Side-chain recognition between a minibinder and a Photorhabdus luminescens protein

The target was a protein, or possibly one domain of a protein, encoded in genome segment 12/17 of Photorhabdus luminescens subsp. laumondii TTO1. Its binding site was a largely helical surface of nonpolar and basic side chains.

Target sequence: MSLIYIRLYINKIVVRNVSTGKEVSGTPDTPFTTSRLLLGQMIPAMFLLKKLIKKVRKNTWYNFFLSNHHVIIQPMEMNEGGHSQVEFRAYIDLAKSITSSQKVNLCSPRSQPLSDNEIRQILSSNSLFRHNN

Starting sequence of the 81-residue binder: LDPDKMGPYEKLFALMMATDYYEDDPDSLSLDVLRVQLVDARRLRDSSERDGDVPADLLALARQYVVFFAKAVAKKEAELN

This is the structural model for those sequences.
């Protein structure tokens, strides 16, 4: 089982495979951040995520998609004033796009990335759609 | 996992990944897998055409993937004659 940590920044995604320690980042060819929404354009973000996932894992797409991944996603910017339910749905939908499992966690915004230990603690809580404070 | 229970973005991402692996190595996907991808692309296109709230770029990609996987299936069928 792979443990994938996704951080969303303004027109940037960072993907960390917590199980292997491999981390990659990139910017999209077409912006996904709009003036109001960190994740305003789903498909540009999905194209970027596709590229990053391939760099982080060497498996075929079939083995990757059918693997039992646990995915954690966290907005890192545009957090002032909070995020709407529509925005939370978009983050969850992006995370769910890369896994066939119910094991998706949405973490509360923060300025610093979660440590690998903090991520593993979230897994032990076994919570979907959870906010970390 | 049953592909019929996948949401539209899950289906789209699976198609995105399959095109990428096929372009890297056409032999990485069997004829049976390519046929499943073609069926899934057609289903995504058809459902997206019916749904007035679907983003235009999602529908455009679904249509492109139908063309892509139709060509891939035809090519693999020709190779296996």
């Amino acid at each position: 089982m792979s443990l994938i940590y996704i951080r969303l920044y303004i027109n940037k995604i960072v993907v960390r495979n917590v199980s292997t320690g491999k981390e990659v980042s990139g910017t999209p060819d077409t912006p996904f951040t709009t003036s109001r929404l960190l994740l305003g354009q789903m498909i540009p973000a999905m194209f970027l995520l596709k590229k990053l996932i391939k760099k982080v894992r060497k498996n075929t797409w079939y083995n990757f998609f059918l693997s039992n991944h646990h995915v954690i996603i966290q907005p890192m910017e545009m957090n002032e004033g909070g995020h709407s339910q529509v925005e939370f749905r978009a983050y969850i939908d992006l995370a769910k796009s890369i896994t066939s499992s119910q094991k998706v966690n949405l973490c509360s915004p923060r300025s610093q990335p979660l440590s690998d230990n903090e991520i593993r603690q979230i897994l032990s809580s076994n919570s979907l759609f959870r906010h970390n404070n | 996992l049953d592909p019929d229970k996948m949401g539209p973005y899950e289906k789209l991402f699976a198609l995105m990944m399959a095109t990428d692996y096929y372009e890297d190595d056409p032999d990485s996907l069997s004829l049976d897998v390519l046929r499943v991808q073609l069926v899934d692309a057609r289903r995504l296109r058809d459902s997206s055409e019916r749904d007035g709230d679907v983003p235009a770029d999602l529908l455009a990609l679904a249509r492109q993937y139908v063309v892509f996987f139709a060509k891939a299936v035809a090519k693999k069928e020709a190779e296996l004659n």

The target's nonpolar residues at the site included Met42, Ile43, Met46, Phe47, Leu49 and Ile98, along with an aromatic stretch containing Trp61, Tyr62, Phe64 and Phe65. Lys50, Lys54 and Arg57 supplied positive charge. The binder met this surface mainly through its first helix.

All structures and binding outcomes described here were computed rather than measured. Each variant carried one or two swaps in the binder and was compared with the baseline, the best design up to that point.

1. With phenylalanine in place of Leu12 and glutamine in place of Phe13, there was reason to expect much weaker binding. In the baseline's first helix, Leu12 lay against target Ile43 and Met46, and Phe13 sat among target Met46, Leu49, Lys50, Ser97 and Ile98. The variant could not be placed reliably on the target. A polar amide may have suited that largely nonpolar patch poorly, or the new ring may have crowded its neighbours. Neither swap was kept.

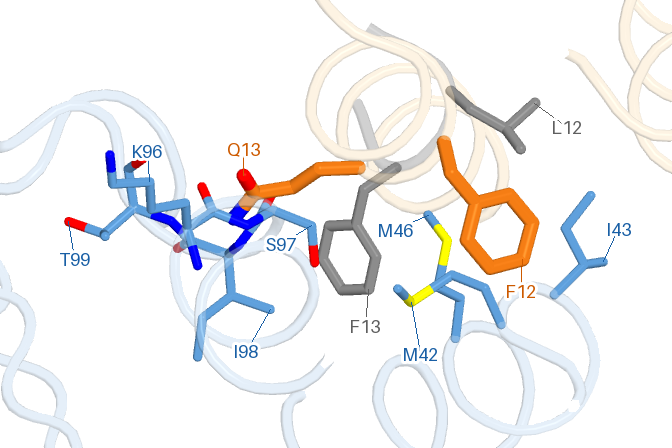
Phenylalanine in place of Leu12 and glutamine in place of Phe13 are overlaid on the baseline pose, with old side chains gray, new ones orange and target residues, including Ile43, Met46 and Ile98, blue. Dashes in these pictures mark polar contacts in a single prediction; a bond that most other predictions lack is treated as absent in the text.

2. Leucine in place of Phe13 seemed to diminish predicted affinity sharply. The ring had rested among target Met46, Leu49 and Ile98, and without it no dependable binding arrangement emerged. Since leucine is also nonpolar, the patch probably needed the size or flat shape of phenylalanine. Phe13 stayed.

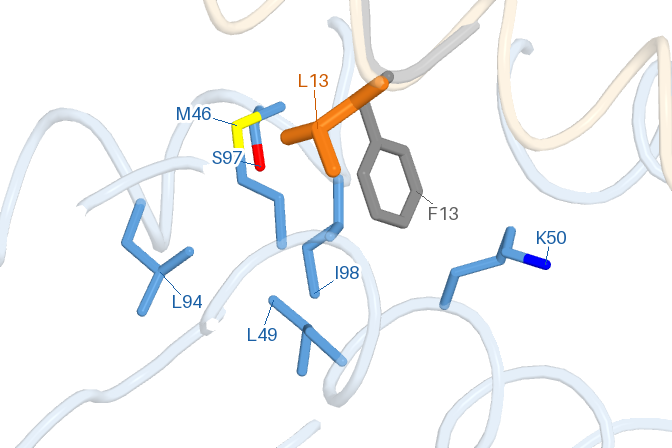
Leucine in place of Phe13 is overlaid on the baseline pose near target Met46, Leu49, Lys50 and Ile98.

3. The form with glutamine in place of Glu10 was predicted to perform far better against the target than the baseline. This first-helix glutamate had only grazed the target. Glutamine hydrogen-bonded to the backbone of target Lys96 and Thr99 and lay against Ser97, while binder Met17 gained contact with target Lys54. A carboxylate is costly to strip of water and is repelled by backbone carbonyls, so removing the charge may have mattered more than adding the bonds. This variant became the baseline.

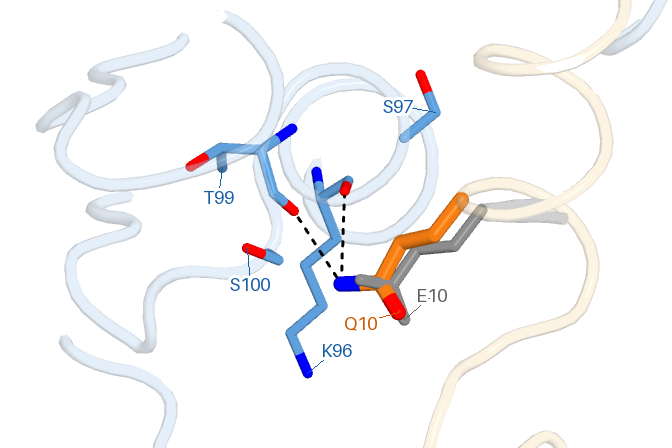
Glutamine in place of Glu10 is shown with target Lys96, Ser97, Thr99 and Ser100.

4. Alanine in place of Gln37, together with isoleucine in place of Asp40, was computed to be favorable for binding. Neither second-helix residue had a persistent target contact in the baseline. Ala37 made none either, but Ile40 reached target Phe65, and binder Val33 settled against target Trp61. A less polar helix face plausibly suited these aromatic rings, although neither swap could be credited alone. Both were carried forward.

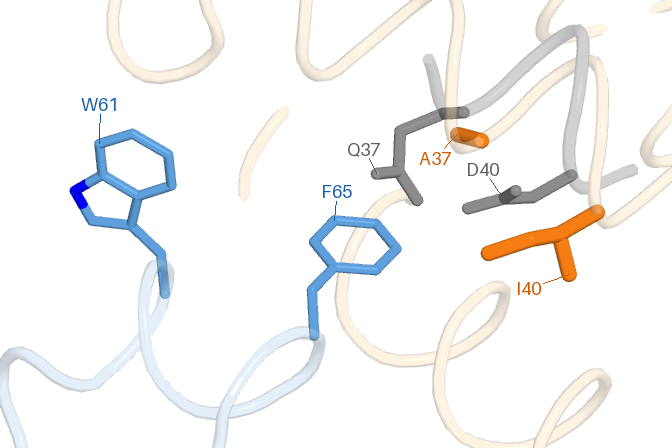
Alanine in place of Gln37 and isoleucine in place of Asp40 are shown with target Trp61 and Phe65.

5. With glutamate in place of Val33, there was reason to expect neither stronger nor weaker binding. The second-helix valine had touched target Trp61, and glutamate kept that contact while extending to Tyr62. Its methylene groups may have stood in for valine while its charge stayed in water. The baseline kept Val33.

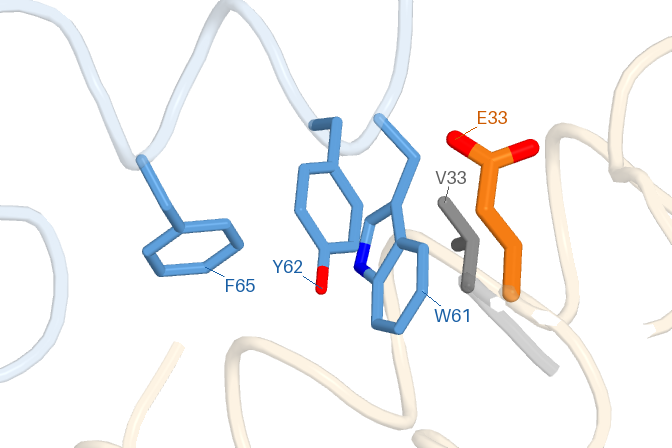
Glutamate in place of Val33 is shown with target Trp61, Tyr62 and Phe65.

6. Isoleucine in place of Tyr9, with valine in place of Ser28, seemed to diminish modelled affinity greatly. Tyr9, in the first helix, had covered target Met42 and Met46, whereas isoleucine met Met46 and Ser97. Binder position 28, in a loop, had no lasting target contact in either form. Losing Met42 may have been costly, but valine could also have disturbed the loop. Both swaps were dropped.

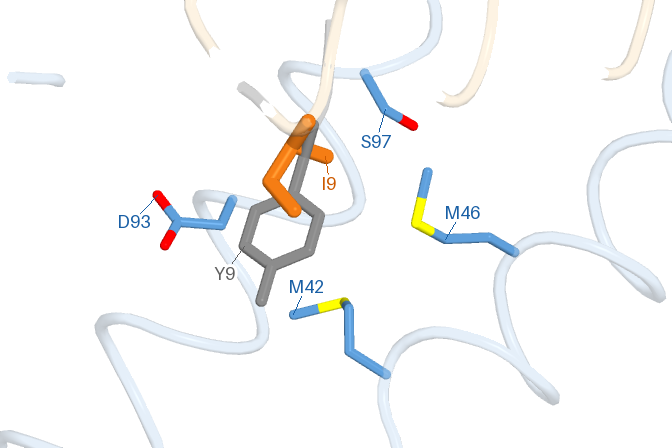
Isoleucine in place of Tyr9 is shown with target Met42, Met46, Asp93 and Ser97.

7. The form with aspartate in place of Val39 was predicted to perform on a par with the baseline. Neither side chain engaged the target consistently from this second-helix position, which probably explained why a new charge mattered so little. Val39 was retained.

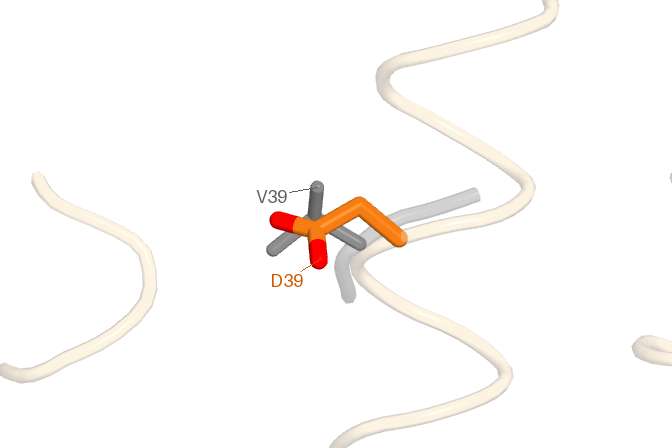
Aspartate in place of Val39 is shown with no target residue close enough to be drawn.

8. Tyrosine in place of Gln10, combined with proline in place of Asp24, was computed to be highly unfavorable. In the baseline, Gln10 bonded to the target backbone and Asp24 formed a salt bridge with target Lys54. The variant yielded no trustworthy model of the complex. Tyrosine may have been too bulky, while proline removed a charge and could have distorted the first helix. The effects could not be separated, and the baseline stood.

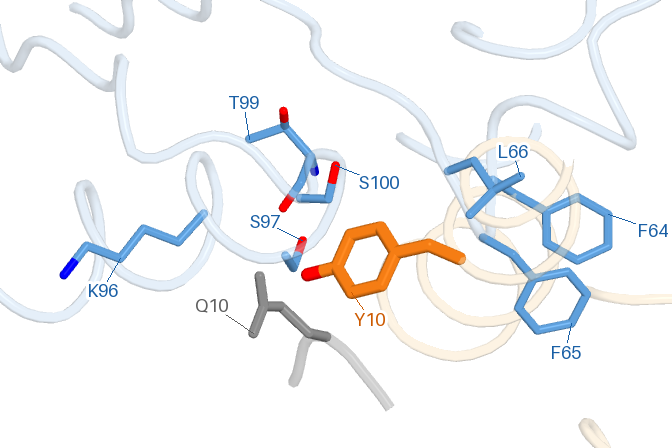
Tyrosine in place of Gln10 is overlaid on the baseline pose near target Phe65, Lys96, Ser97 and Thr99.

9. With aspartate in place of Tyr21, there was reason to expect stronger binding. The first-helix tyrosine had leaned on target Trp61. Aspartate kept that contact, touched target Thr60, accepted a hydrogen bond from the Trp61 backbone and formed a salt bridge with Arg57. Binder Met17 shifted from target Lys50 and Lys54 to Arg57 and Phe65, and binder Leu1 reached target Tyr62. The new interactions apparently outweighed the losses, which included the salt bridge from binder Asp20 to target Lys54. The swap entered the baseline.

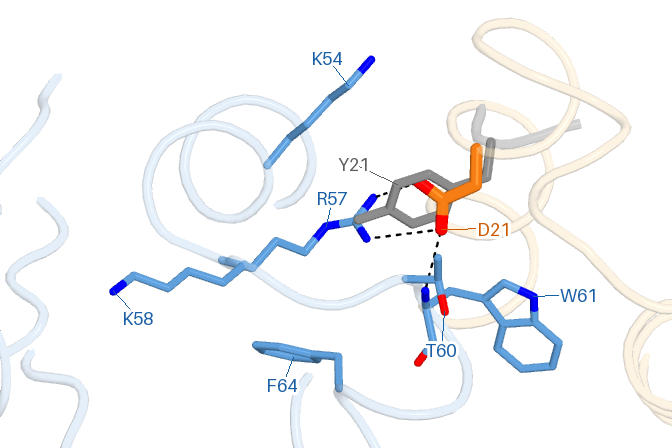
Aspartate in place of Tyr21 is shown with target Lys54, Arg57, Thr60 and Trp61.

10. Methionine in place of Gln10 seemed to leave predicted affinity intact. The hydrogen bonds to the target backbone gave way to packing against target Phe65, Ser97, Thr99 and Ser100. Elsewhere, binder Val36 met target Trp61, while binder Phe13 and Asp20 lost touch with target Ile53 and Lys54, respectively. A flexible, uncharged side chain thus appeared adequate without the bonds. Gln10 remained.

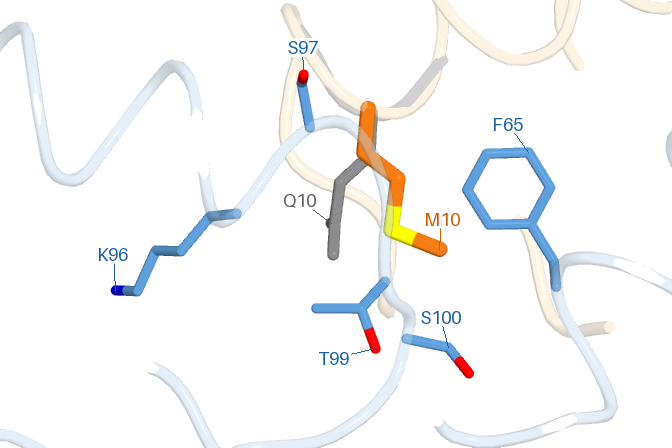
Methionine in place of Gln10 is shown with target Phe65, Ser97, Thr99 and Ser100.

11. The form with valine in place of Leu29 was modelled to bind about as well as the baseline. From its loop, leucine had reached target Thr60 and Trp61. The shorter valine held neither, and binder Asp21 also parted from Thr60, suggesting that these contacts contributed little. The swap was not adopted.

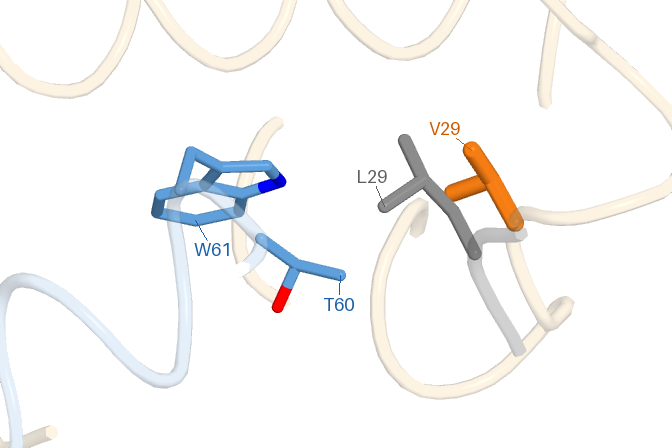
Valine in place of Leu29 is shown with target Thr60 and Trp61.

12. Leucine in place of Asp20 was predicted to be strongly unfavorable. This first-helix aspartate had lain against target Lys50 and Lys54, forming a salt bridge with Lys50. With leucine, the binder's position on the target became uncertain. The likely cause was that a nonpolar group could not balance the lysines' positive charge. Asp20 was kept.

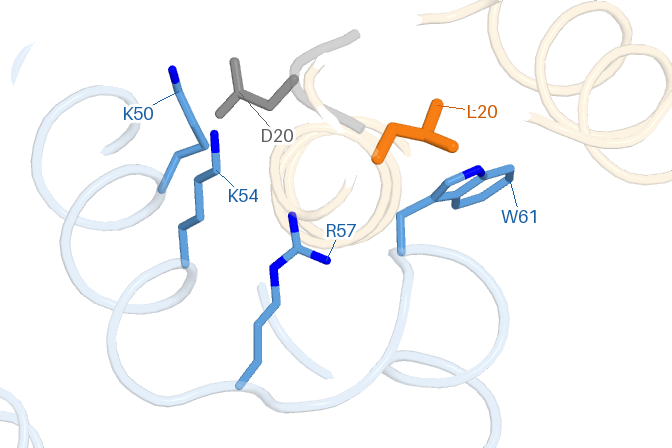
Leucine in place of Asp20 is overlaid on the baseline pose near target Lys50, Lys54 and Arg57.

13. With asparagine in place of binder Asp57, there was reason to expect essentially unchanged binding. Acid and amide alike only brushed target Ile43 from the third helix, so the charge at this position appeared unimportant. The baseline was unchanged.

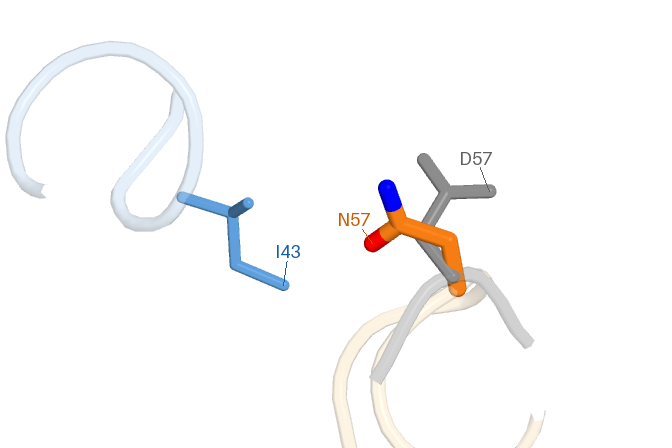
Asparagine in place of binder Asp57 is shown with target Ile43.

14. Threonine in place of Gln10, with isoleucine in place of Asp21, seemed to diminish computed affinity. Threonine kept the backbone hydrogen bond to target Lys96 but not that to Thr99. Isoleucine still touched target Thr60 and Trp61, but lacked the Arg57 salt bridge and the bond to the Trp61 backbone. Among other shifts, binder Leu1 and Ala14 left target Tyr62 and Trp61, respectively. Losing the aspartate's polar interactions was a plausible cause, though the pairing left this unproven. Neither swap was kept.

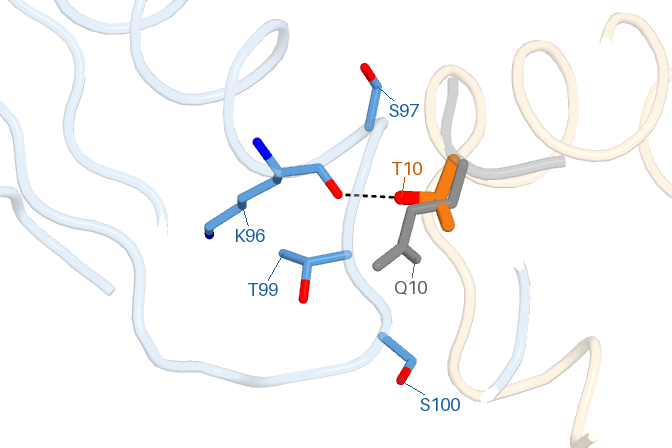
Threonine in place of Gln10 is shown with target Lys96, Ser97, Thr99 and Ser100.

15. The form with alanine in place of Gln10 was predicted to match the baseline against the target. Alanine retained only the contact with target Ser97, and binder Asp20 slipped away from target Lys54. Since both alanine and methionine served without glutamine's hydrogen bonds, the advantage over glutamate most likely came from removing its charge. The baseline continued with Gln10.

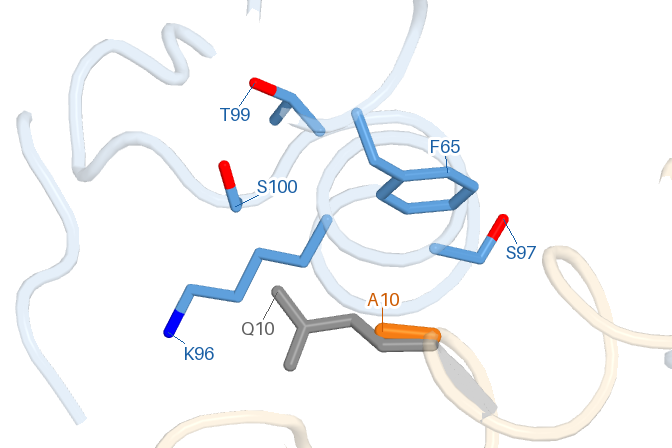
Alanine in place of Gln10 is shown with target Phe65, Lys96, Ser97 and Thr99.

16. Isoleucine in place of Ala37, with phenylalanine in place of binder Leu61, was computed to be very unfavorable. Binder position 37 by now touched target Trp61 and still did so as isoleucine. In the third helix, leucine and phenylalanine both met target Ile43 and Phe47. However, binder Met17, Asp20 and Asp21 lost contact with target Phe65, Lys54 and Thr60, respectively. Added bulk at either position may have displaced the first helix. Both swaps were discarded.

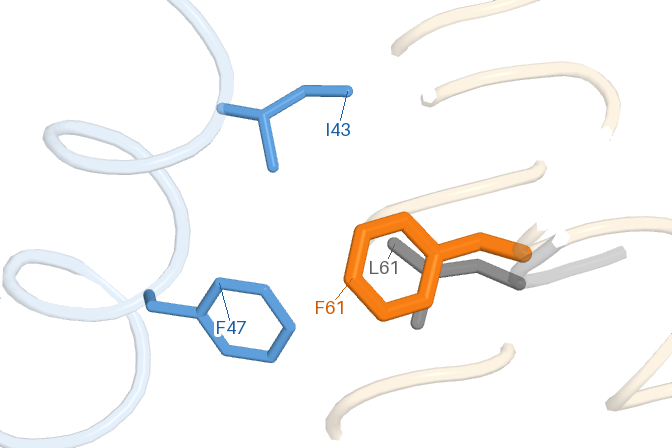
Phenylalanine in place of binder Leu61 is shown with target Ile43 and Phe47.

17. With methionine in place of Ile40, there was reason to expect binding of similar strength. In this baseline the second-helix isoleucine rested on target Trp61, and methionine did likewise, although binder Asp21 lost contact with target Thr60. The ring apparently accepted an unbranched partner as readily as a branched one. Ile40 stayed.

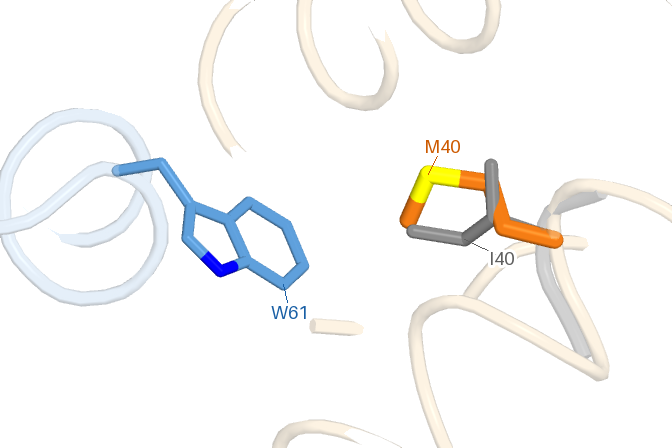
Methionine in place of Ile40 is shown with target Trp61.

18. Leucine in place of Ile40 seemed to leave modelled affinity intact. Contact with target Trp61 persisted, again suggesting that the exact shape of this nonpolar side chain mattered little. The swap was not carried forward.

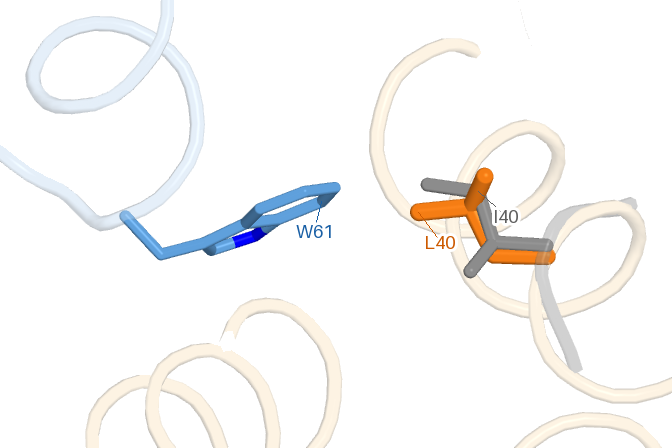
Leucine in place of Ile40 is shown with target Trp61.

19. The form with lysine in place of Tyr9 was predicted to perform on a par with the baseline. Lysine gave up tyrosine's contact with target Met46, kept Met42 and formed a salt bridge with target Asp93. The ion pair may have repaid the lost packing. Both tolerated residues reached Met42, which isoleucine had not, hinting that reach mattered more than aromatic character. Tyr9 was retained.

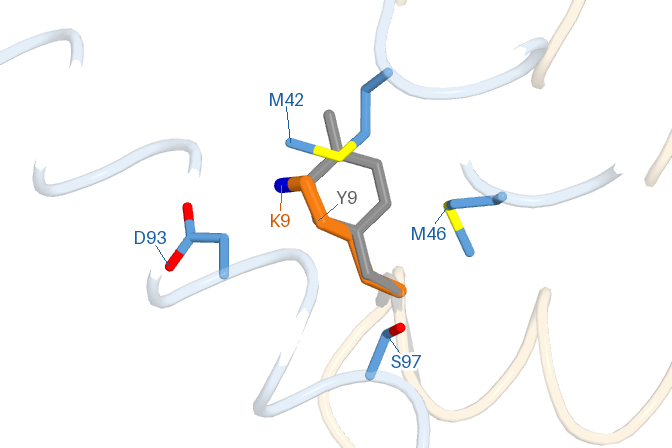
Lysine in place of Tyr9 is shown with target Met42, Met46 and Asp93.

The best design overall was variant 9, carrying glutamine in place of Glu10, aspartate in place of Tyr21, alanine in place of Gln37 and isoleucine in place of Asp40. It was predicted to bind far better than the starting design, and its interface was modelled with confidence.

Final sequence: LDPDKMGPYQKLFALMMATDDYEDDPDSLSLDVLRVALVIARRLRDSSERDGDVPADLLALARQYVVFFAKAVAKKEAELN

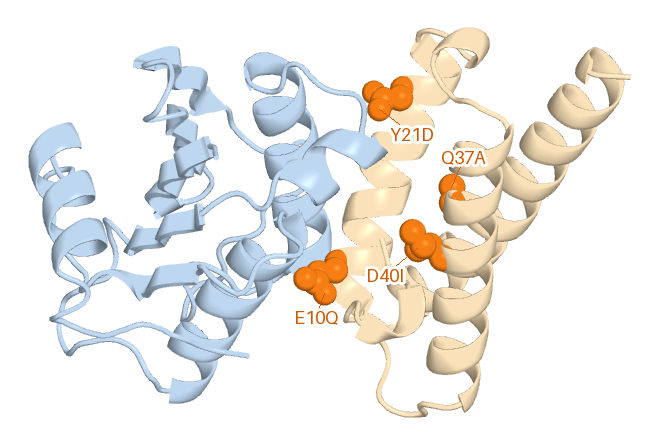
The whole final complex is shown with the target pale blue, the binder pale orange and the side chains that differ from the start as orange spheres.

Taken together, the predictions favored a first helix that matched both the nonpolar and the basic parts of the site. Binder Phe13, flanked by Leu12 and Met16, covered the patch around target Met46, and even leucine could not replace it. Acidic residues at binder positions 20, 21 and 24 paired with target Lys50, Arg57 and Lys54, respectively, with single swaps supporting Asp20 and Asp21. Binder position 10 was best left uncharged, as glutamine, methionine or alanine, and position 9 accepted the long side chains of tyrosine and lysine. On the second helix, the predictions favored alanine at 37 together with isoleucine, leucine or methionine at 40, facing target Trp61. Binder positions 29, 33, 39 and 57 tolerated the swaps tried.

The predictions argued most directly against glutamate at binder position 10, loss of the ring at 13 and a nonpolar residue at 20. Paired swaps gave less certain warnings against tyrosine at 10, proline at 24, isoleucine at 9 or 21, valine at 28 and added bulk at binder positions 37 and 61.